# Fitting a minibinder to a lipoprotein carrier

The outer-membrane lipoprotein carrier protein presents a greasy cavity bordered by polar and charged residues. A binder must cover that hydrophobic surface while compensating the polar groups it shields from water.

The target sequence: MRNRIIVSACAALAMFAIQAPAHAAATDQLQSFVTGVKSARGEFTQRQVKGQGANGKVTGTSSGTFVFSRPGKFTWRYTKPYDQLLQADGQTLYIYDKDLNQVTERKLDGALGSSPAAILFGSNDLEKNFVVKNGPTRDGVEWLELTPKAKDTQFERIGIGFKAGNLEAMELRDAFGNTTLLTFTGMQKNPPLAADAFRFTVPKGADVMKQ

The starting binder, a three-helix design of 65 residues: DEKEKKKKKKRIVALLRAAFQFGFAVDVFDEYEELFEELKVEDDSEEEEELEELLEQYRALKAAR

Computed backbone of the complex, before any changes:
């Protein structure tokens, strides 16, 4: 009588033990991503949502590609609906619209702070700028919730979703009722990159706006 | 002229929203305020409303600093 009940209880405990580290597994996935992924390239899909919960309204959809090399070097390129680019070489942020041939240059002051850019493109010490907590697990995606420590930040909360050790999604919730939902696909971790991968050359004839 | 201003405004709003989502709004919005006065059109309510909303959000962030 005890042997079959004990075997069933042991199997249930083993399955529960596998599930019990879900909190540690999500935190471990973030730590592994931040420390182990120094550079990456891939594709993204983005949805903009205004409002919260069931009252949220999708106000825009876009997609494109990204490349980054930590710290502070990245290319975030929209290919739909417009060909637009945000690129940083570690010191200067360039914002470029190809069809308008318009460039904005802005020197970045120090660290990326308590922003989504700091998570993706910044240094690997996220707990300096964020309080990190477990979120839900949905459809095999293990979420973490990052709350900025900075008082005057734009963002209320940043969600990071991992699936099987891979960055799957981000949810960027601002203080104004806007949410950006990012989904990542085709990510290559630590790919070879050209020495000048993040150099931006101002196109001939471009309309340049500077600080 | 009005149609071209509207197209340009749409593209600029998309750029600024992208800068906003990464946390660069305060870094770049001052350069765009004067441009948006140049791009004003009388009866385009949808893109103008989104632009005014972004500017109000930017100003709120700037005032909080």

Every structure and outcome here reflects how a predictive model saw the interface, not a laboratory measurement. Edits and numbered positions refer to the binder, while residues named like Tyr82 belong to the target. Each candidate was built on, and compared with, the best design so far.

## Candidate 1

R17T, A19W, F20I and V28A changed an arginine against Gln48, an alanine grazing Leu86, a phenylalanine against Gln154 and Phe176, and a valine on Ile95. The model judged binding far less likely. It could not place the binder reliably, so crowding by tryptophan is only a guess.

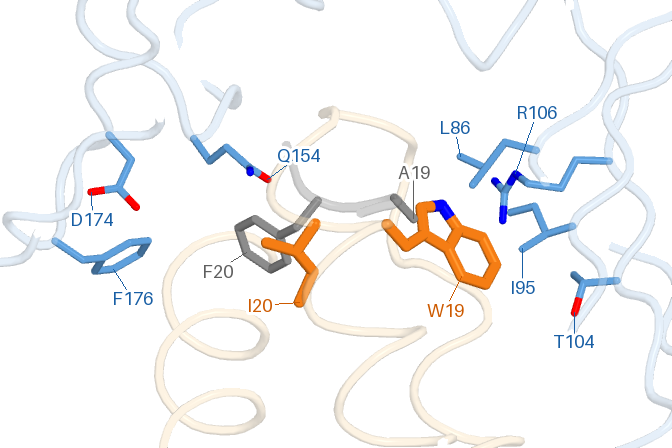
F20I and A19W near target Leu86, Ile95 and Gln154, with old side chains gray, new ones orange and target residues blue. These views use one predicted model apiece and draw its polar contacts as dashes; the text counts only contacts that most of the models share.

## Candidate 2

A18T altered an alanine on Tyr78 and Leu86, Y32N a tyrosine hydrogen-bonded to Thr104, and Q57I and L61F two contacts with Phe176. Binding became less likely, by the model. Threonine added a hydrogen bond to Gln84, but asparagine lost tyrosine's bond and packing, which may have mattered more.

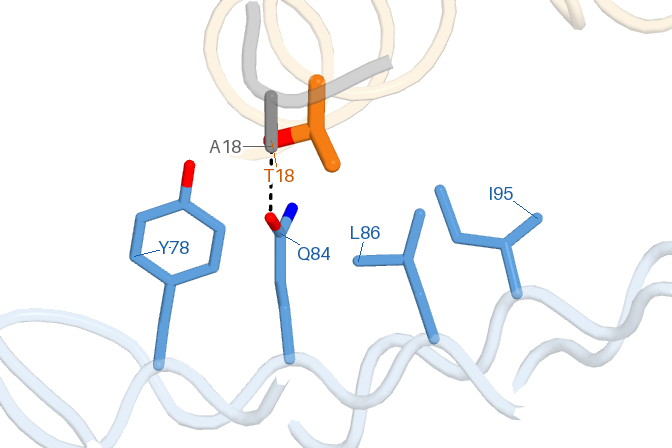
A18T beside target Tyr78, Gln84 and Leu86.

## Candidate 3

L15T, F20L, Q21Y and A25T replaced a leucine on Ile95, two neighbors of Gln154, and a glutamine hydrogen-bonded to Gln46, Gln48 and Tyr78. This candidate was predicted less likely to bind. The binder shifted and tyrosine settled against Leu172, perhaps a poor trade for glutamine's polar network.

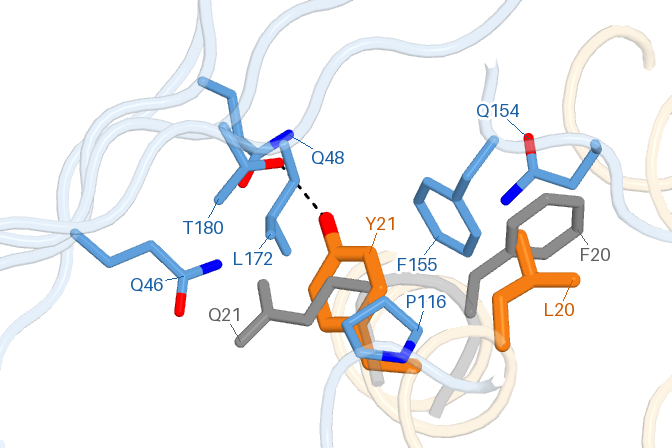
Q21Y and F20L among target Gln46, Gln154 and Leu172.

## Candidate 4

R11T, A18V, F20V and F24K changed, respectively, salt bridges to Asp97 and Asp99, and packing against Tyr78, Phe176 and the Phe74 pocket. Modelled binding became far less likely. Both bridges vanished, and lysine left the pocket for Asp152, suggesting two lost anchors.

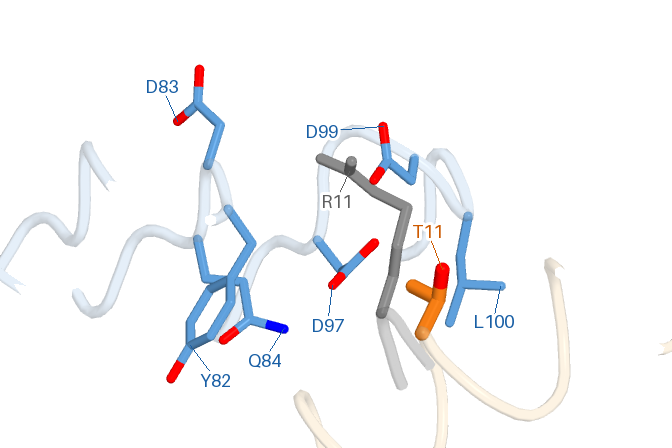
R11T near target Asp97, Asp99 and Leu100.

## Candidate 5

F20Y and Q57V edited neighbors of Phe176, while E31M and Y32N replaced hydrogen-bond partners of Gln211 and Thr104. The model rated this candidate less likely to bind. The new tyrosine bonded to Asp174, methionine lay against Arg106, and asparagine bonded to Gln102 and Thr104. Those contacts perhaps could not replace the ring's packing at position 32.

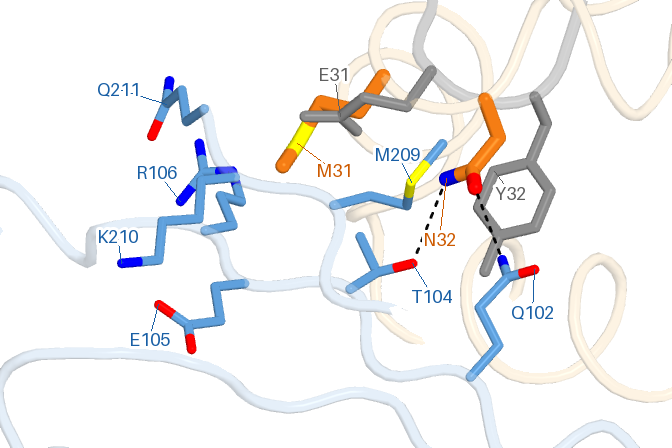
E31M and Y32N beside target Thr104, Arg106 and Met209.

## Candidate 6

Q21I removed the glutamine bonded to Gln46, F22E and F24H replaced rings against Trp76 and Phe74, and L35Y changed a leucine brushing Met209. Binding was far less likely in the prediction. Histidine moved to Arg106, while glutamate sat against Phe74 and Leu93, probably a costly place to bury a charge.

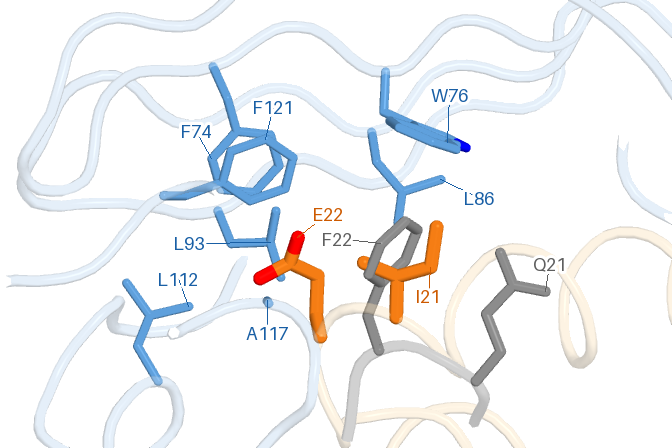
Q21I and F22E among target Phe74, Trp76 and Leu93.

## Candidate 7

L15K and A19I edited residues beside Ile95, and A60S and L61R changed two resting on Phe176. By the model, the result was far less likely to bind. Lysine paired with Asp97 and Asp99 while the arginine at position 11 lost contacts, hinting at competition for one acidic patch.

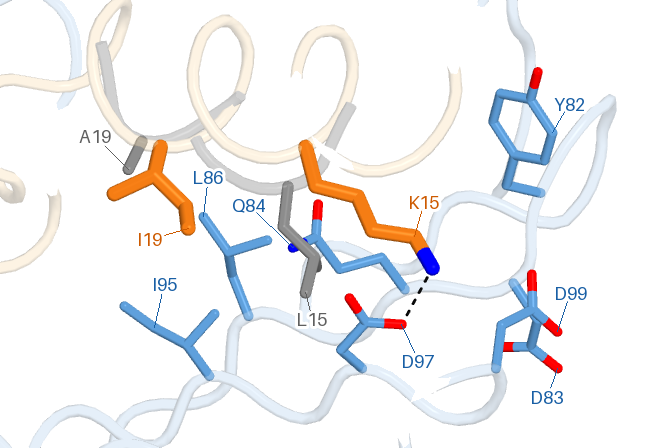
L15K and A19I near target Ile95, Asp97 and Asp99.

## Candidate 8

K10M, R11N, F20Y and Y32I replaced a lysine grazing Tyr82, the salt-bridging arginine, and rings against Phe176 and Thr104. The predicted chance of binding fell sharply. Asparagine kept the backbone bond to Gln84 but had no charge to offer, and isoleucine made no lasting contact. Either loss could have contributed.

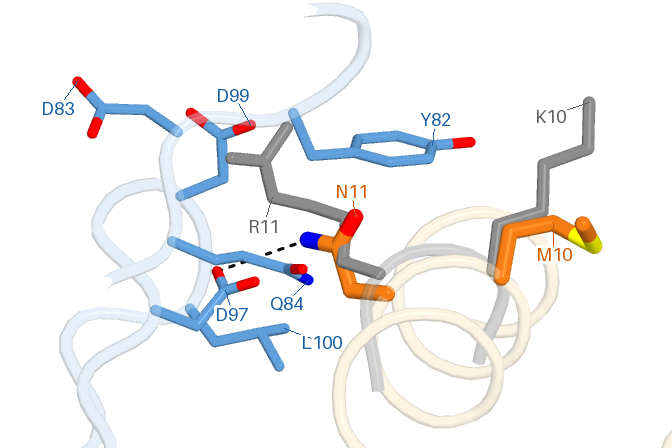
R11N and K10M beside target Tyr82, Gln84 and Asp97.

## Candidate 9

Q21T shortened the glutamine bonded to Gln46, Gln48 and Tyr78, F22L and F24L replaced the cavity's two binder rings, and L61V trimmed a contact with Phe176. The model found binding more likely, and all four edits were kept.

Threonine retained the Gln46 bond, both leucines stayed in the cavity, and valine reached Asp152 and Thr153. Position 22 gained a backbone hydrogen bond with Ala117, so smaller side chains may have let the helix tip seat better.

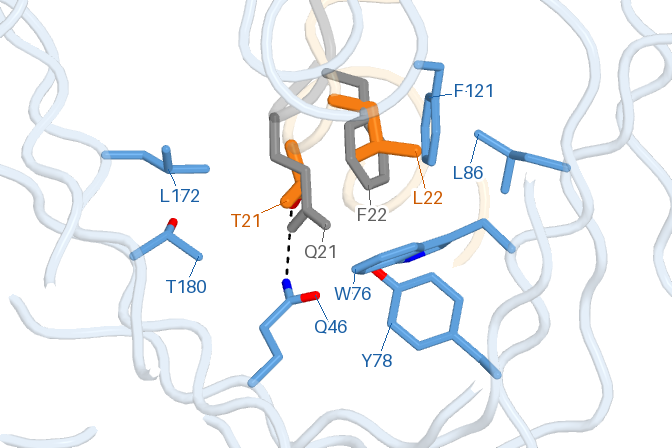
F22L and Q21T near target Gln46, Trp76 and Phe121.

## Candidate 10

A18E, T21Y, G23M and D27E changed an alanine on Tyr78, the threonine bonded to Gln46, a glycine skimming Pro116 and an aspartate paired with Arg106. This combination was far less likely to bind, by the model. Methionine reached Phe74 and Ala117, apparently displacing the neighboring leucines, and glutamate brought a possibly unwelcome charge against Tyr78.

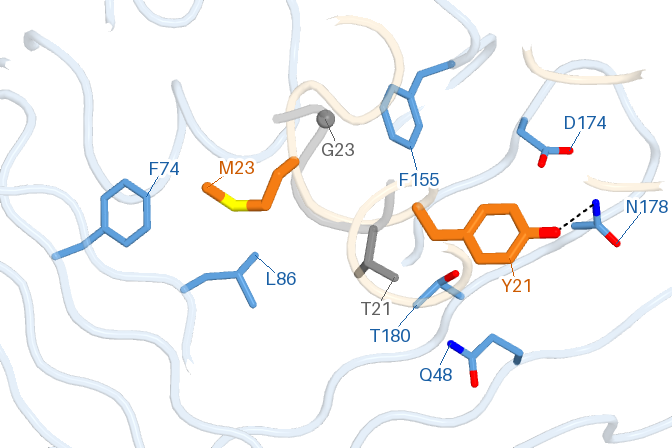
T21Y and G23M among target Gln48, Phe74 and Asn178.

## Candidate 11

R17Q, F20L and L24F altered contacts with Gln48, Gln154 and the Phe74 pocket, while L35M replaced a leucine without a stable partner. Predicted binding became more likely, making this the best design so far. Glutamine hydrogen-bonded to Gln48, phenylalanine reached Leu112, and methionine met Gln102 and Met209. Any of these additions might have helped.

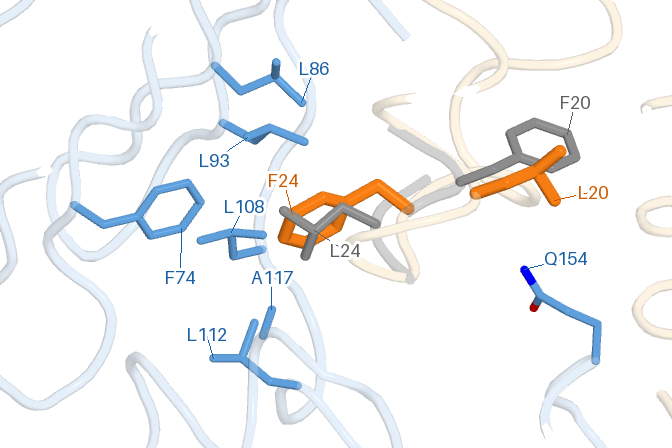
L24F and F20L near target Phe74, Leu112 and Gln154.

## Candidate 12

E31D shortened a glutamate linked to Arg106 and Gln211, and M35I, E56R and V61I changed residues against Met209, Phe176 and Thr153. The model considered binding less likely. Aspartate lost both polar links, and positions 35 and 56 largely let go. Reduced reach from the second helix is one plausible cause.

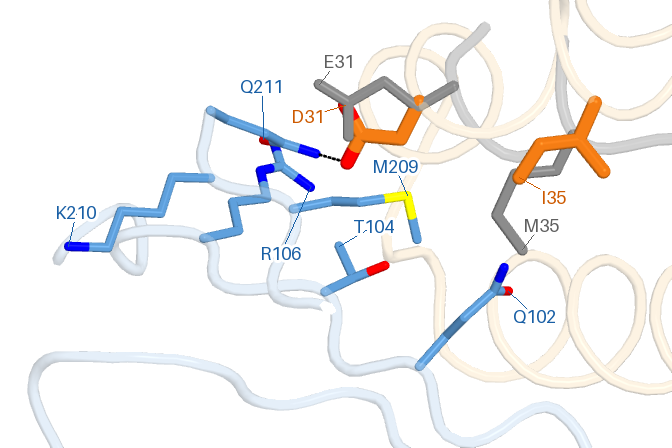
E31D and M35I beside target Arg106, Met209 and Gln211.

## Candidate 13

L15S, A18E, T21F and Q57R replaced partners of Gln84, Tyr78, Gln46 and Gln154, respectively. Binding looked far less likely to the model. Phenylalanine found Trp76 and Leu172, and arginine paired with Asp174, but the lost Gln46 bond and a charge against Tyr78 probably outweighed those gains.

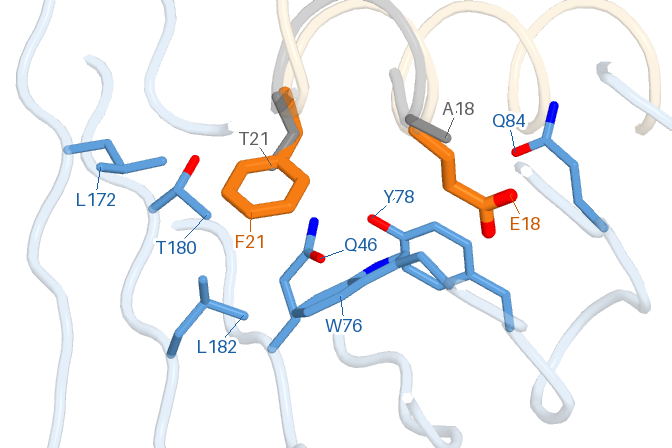
T21F and A18E among target Gln46, Trp76 and Tyr78.

## Candidate 14

A18G removed a methyl group from against Tyr78 and Leu86, E34K reversed a charge with no steady partner, and Q57I and V61I edited neighbors of Gln154. By the model, binding was about as likely as before, so none was kept. Glycine loosened its contacts while position 57 gained Phe176, changes that may have cancelled out.

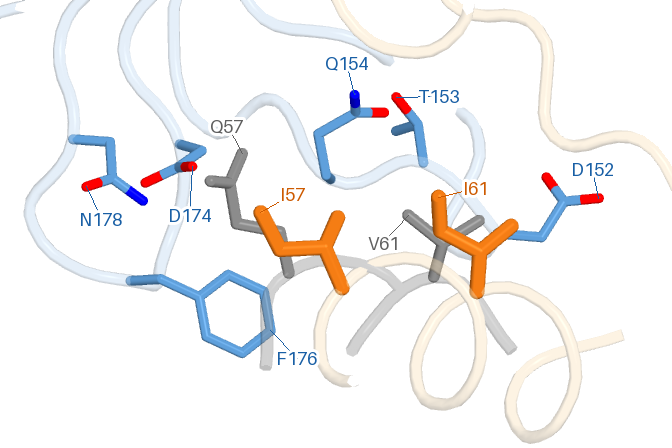
Q57I and V61I near target Gln154 and Phe176.

## Candidate 15

T21V removed the hydroxyl bonded to Gln46, alongside E31D, E56R and V61I at contacts with Arg106, Phe176 and Thr153. The candidate came out less likely to bind in the model. Valine touched Leu182, and aspartate kept its salt bridge. The missing bonds to Gln46 and Gln211, or position 56's lost packing, could explain the decline.

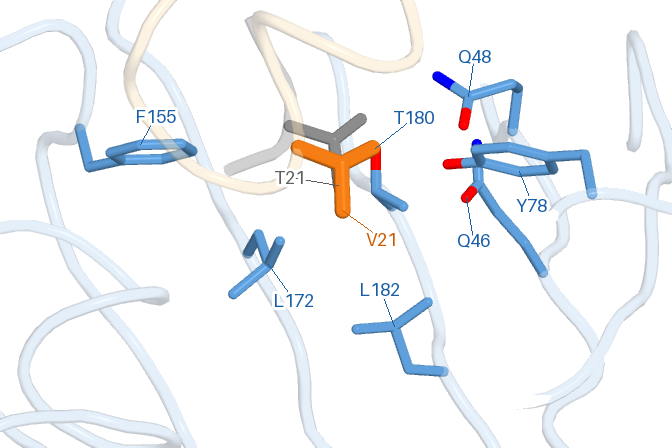
T21V beside target Gln46 and Leu182.

## Candidate 16

K10R, F24L and Q57I changed residues on Tyr82, the Phe74 pocket and Gln154, while A19V enlarged an alanine lacking stable contacts. The model judged this design more likely to bind, and its edits were kept. Arginine stayed on Tyr82, leucine gave up Leu112, valine brushed Leu86 and Ile95, and isoleucine added Phe176. Broader hydrophobic contact may have helped, though no edit was tested alone.

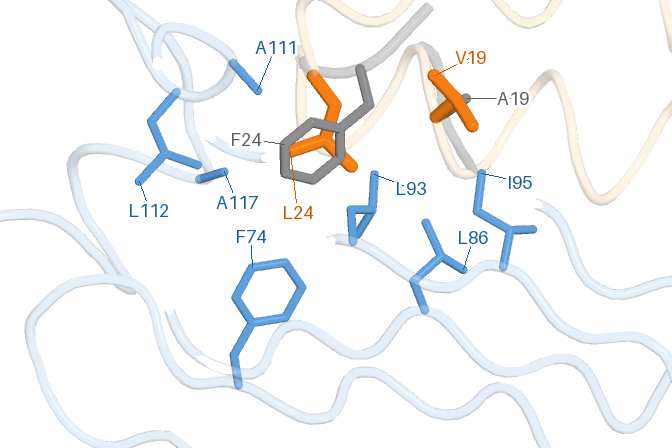
F24L and A19V among target Phe74, Leu86 and Ile95.

## What this target wants

Candidate 16 was the best overall, with a confidently predicted interface, and the model rated it far more likely to bind than the start. It carried K10R, R17Q, A19V, F20L, Q21T, F22L, F24L, L35M, Q57I and L61V.

Its sequence: DEKEKKKKKRRIVALLQAVLTLGLAVDVFDEYEEMFEELKVEDDSEEEEELEELLEIYRAVKAAR

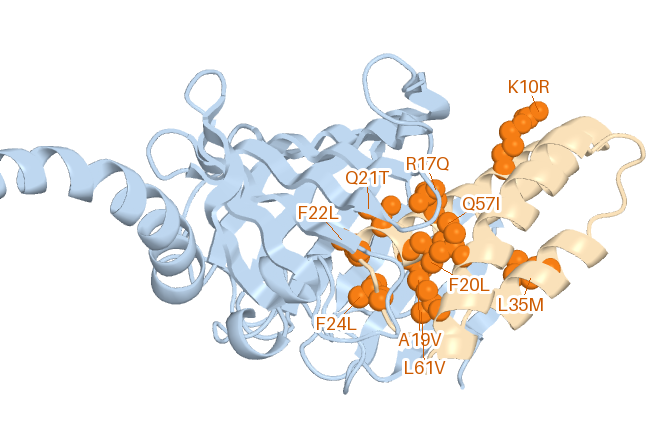
The final complex, with the target pale blue, the binder pale orange and side chains differing from the start as orange spheres.

The predictions favor hydrophobic side chains in the cavity: leucine at position 22, and leucine or phenylalanine at 24. Along the first helix, they favor arginine at 11 for Asp97 and Asp99, leucine at 15, a tiny residue at 18, and a small hydrogen-bonding threonine at 21 for Gln46. Around the rim, they favor glutamate at 31 for Arg106, tyrosine at 32 for Thr104, and modest hydrophobic residues at 57, 60 and 61 near Gln154 and Phe176.

Because edits came in groups, the warnings are inferences too. The predictions argue against charges at 18, 22 or 24, polar residues at 15, rings or purely greasy side chains at 21, and giving up the salt bridges at 11.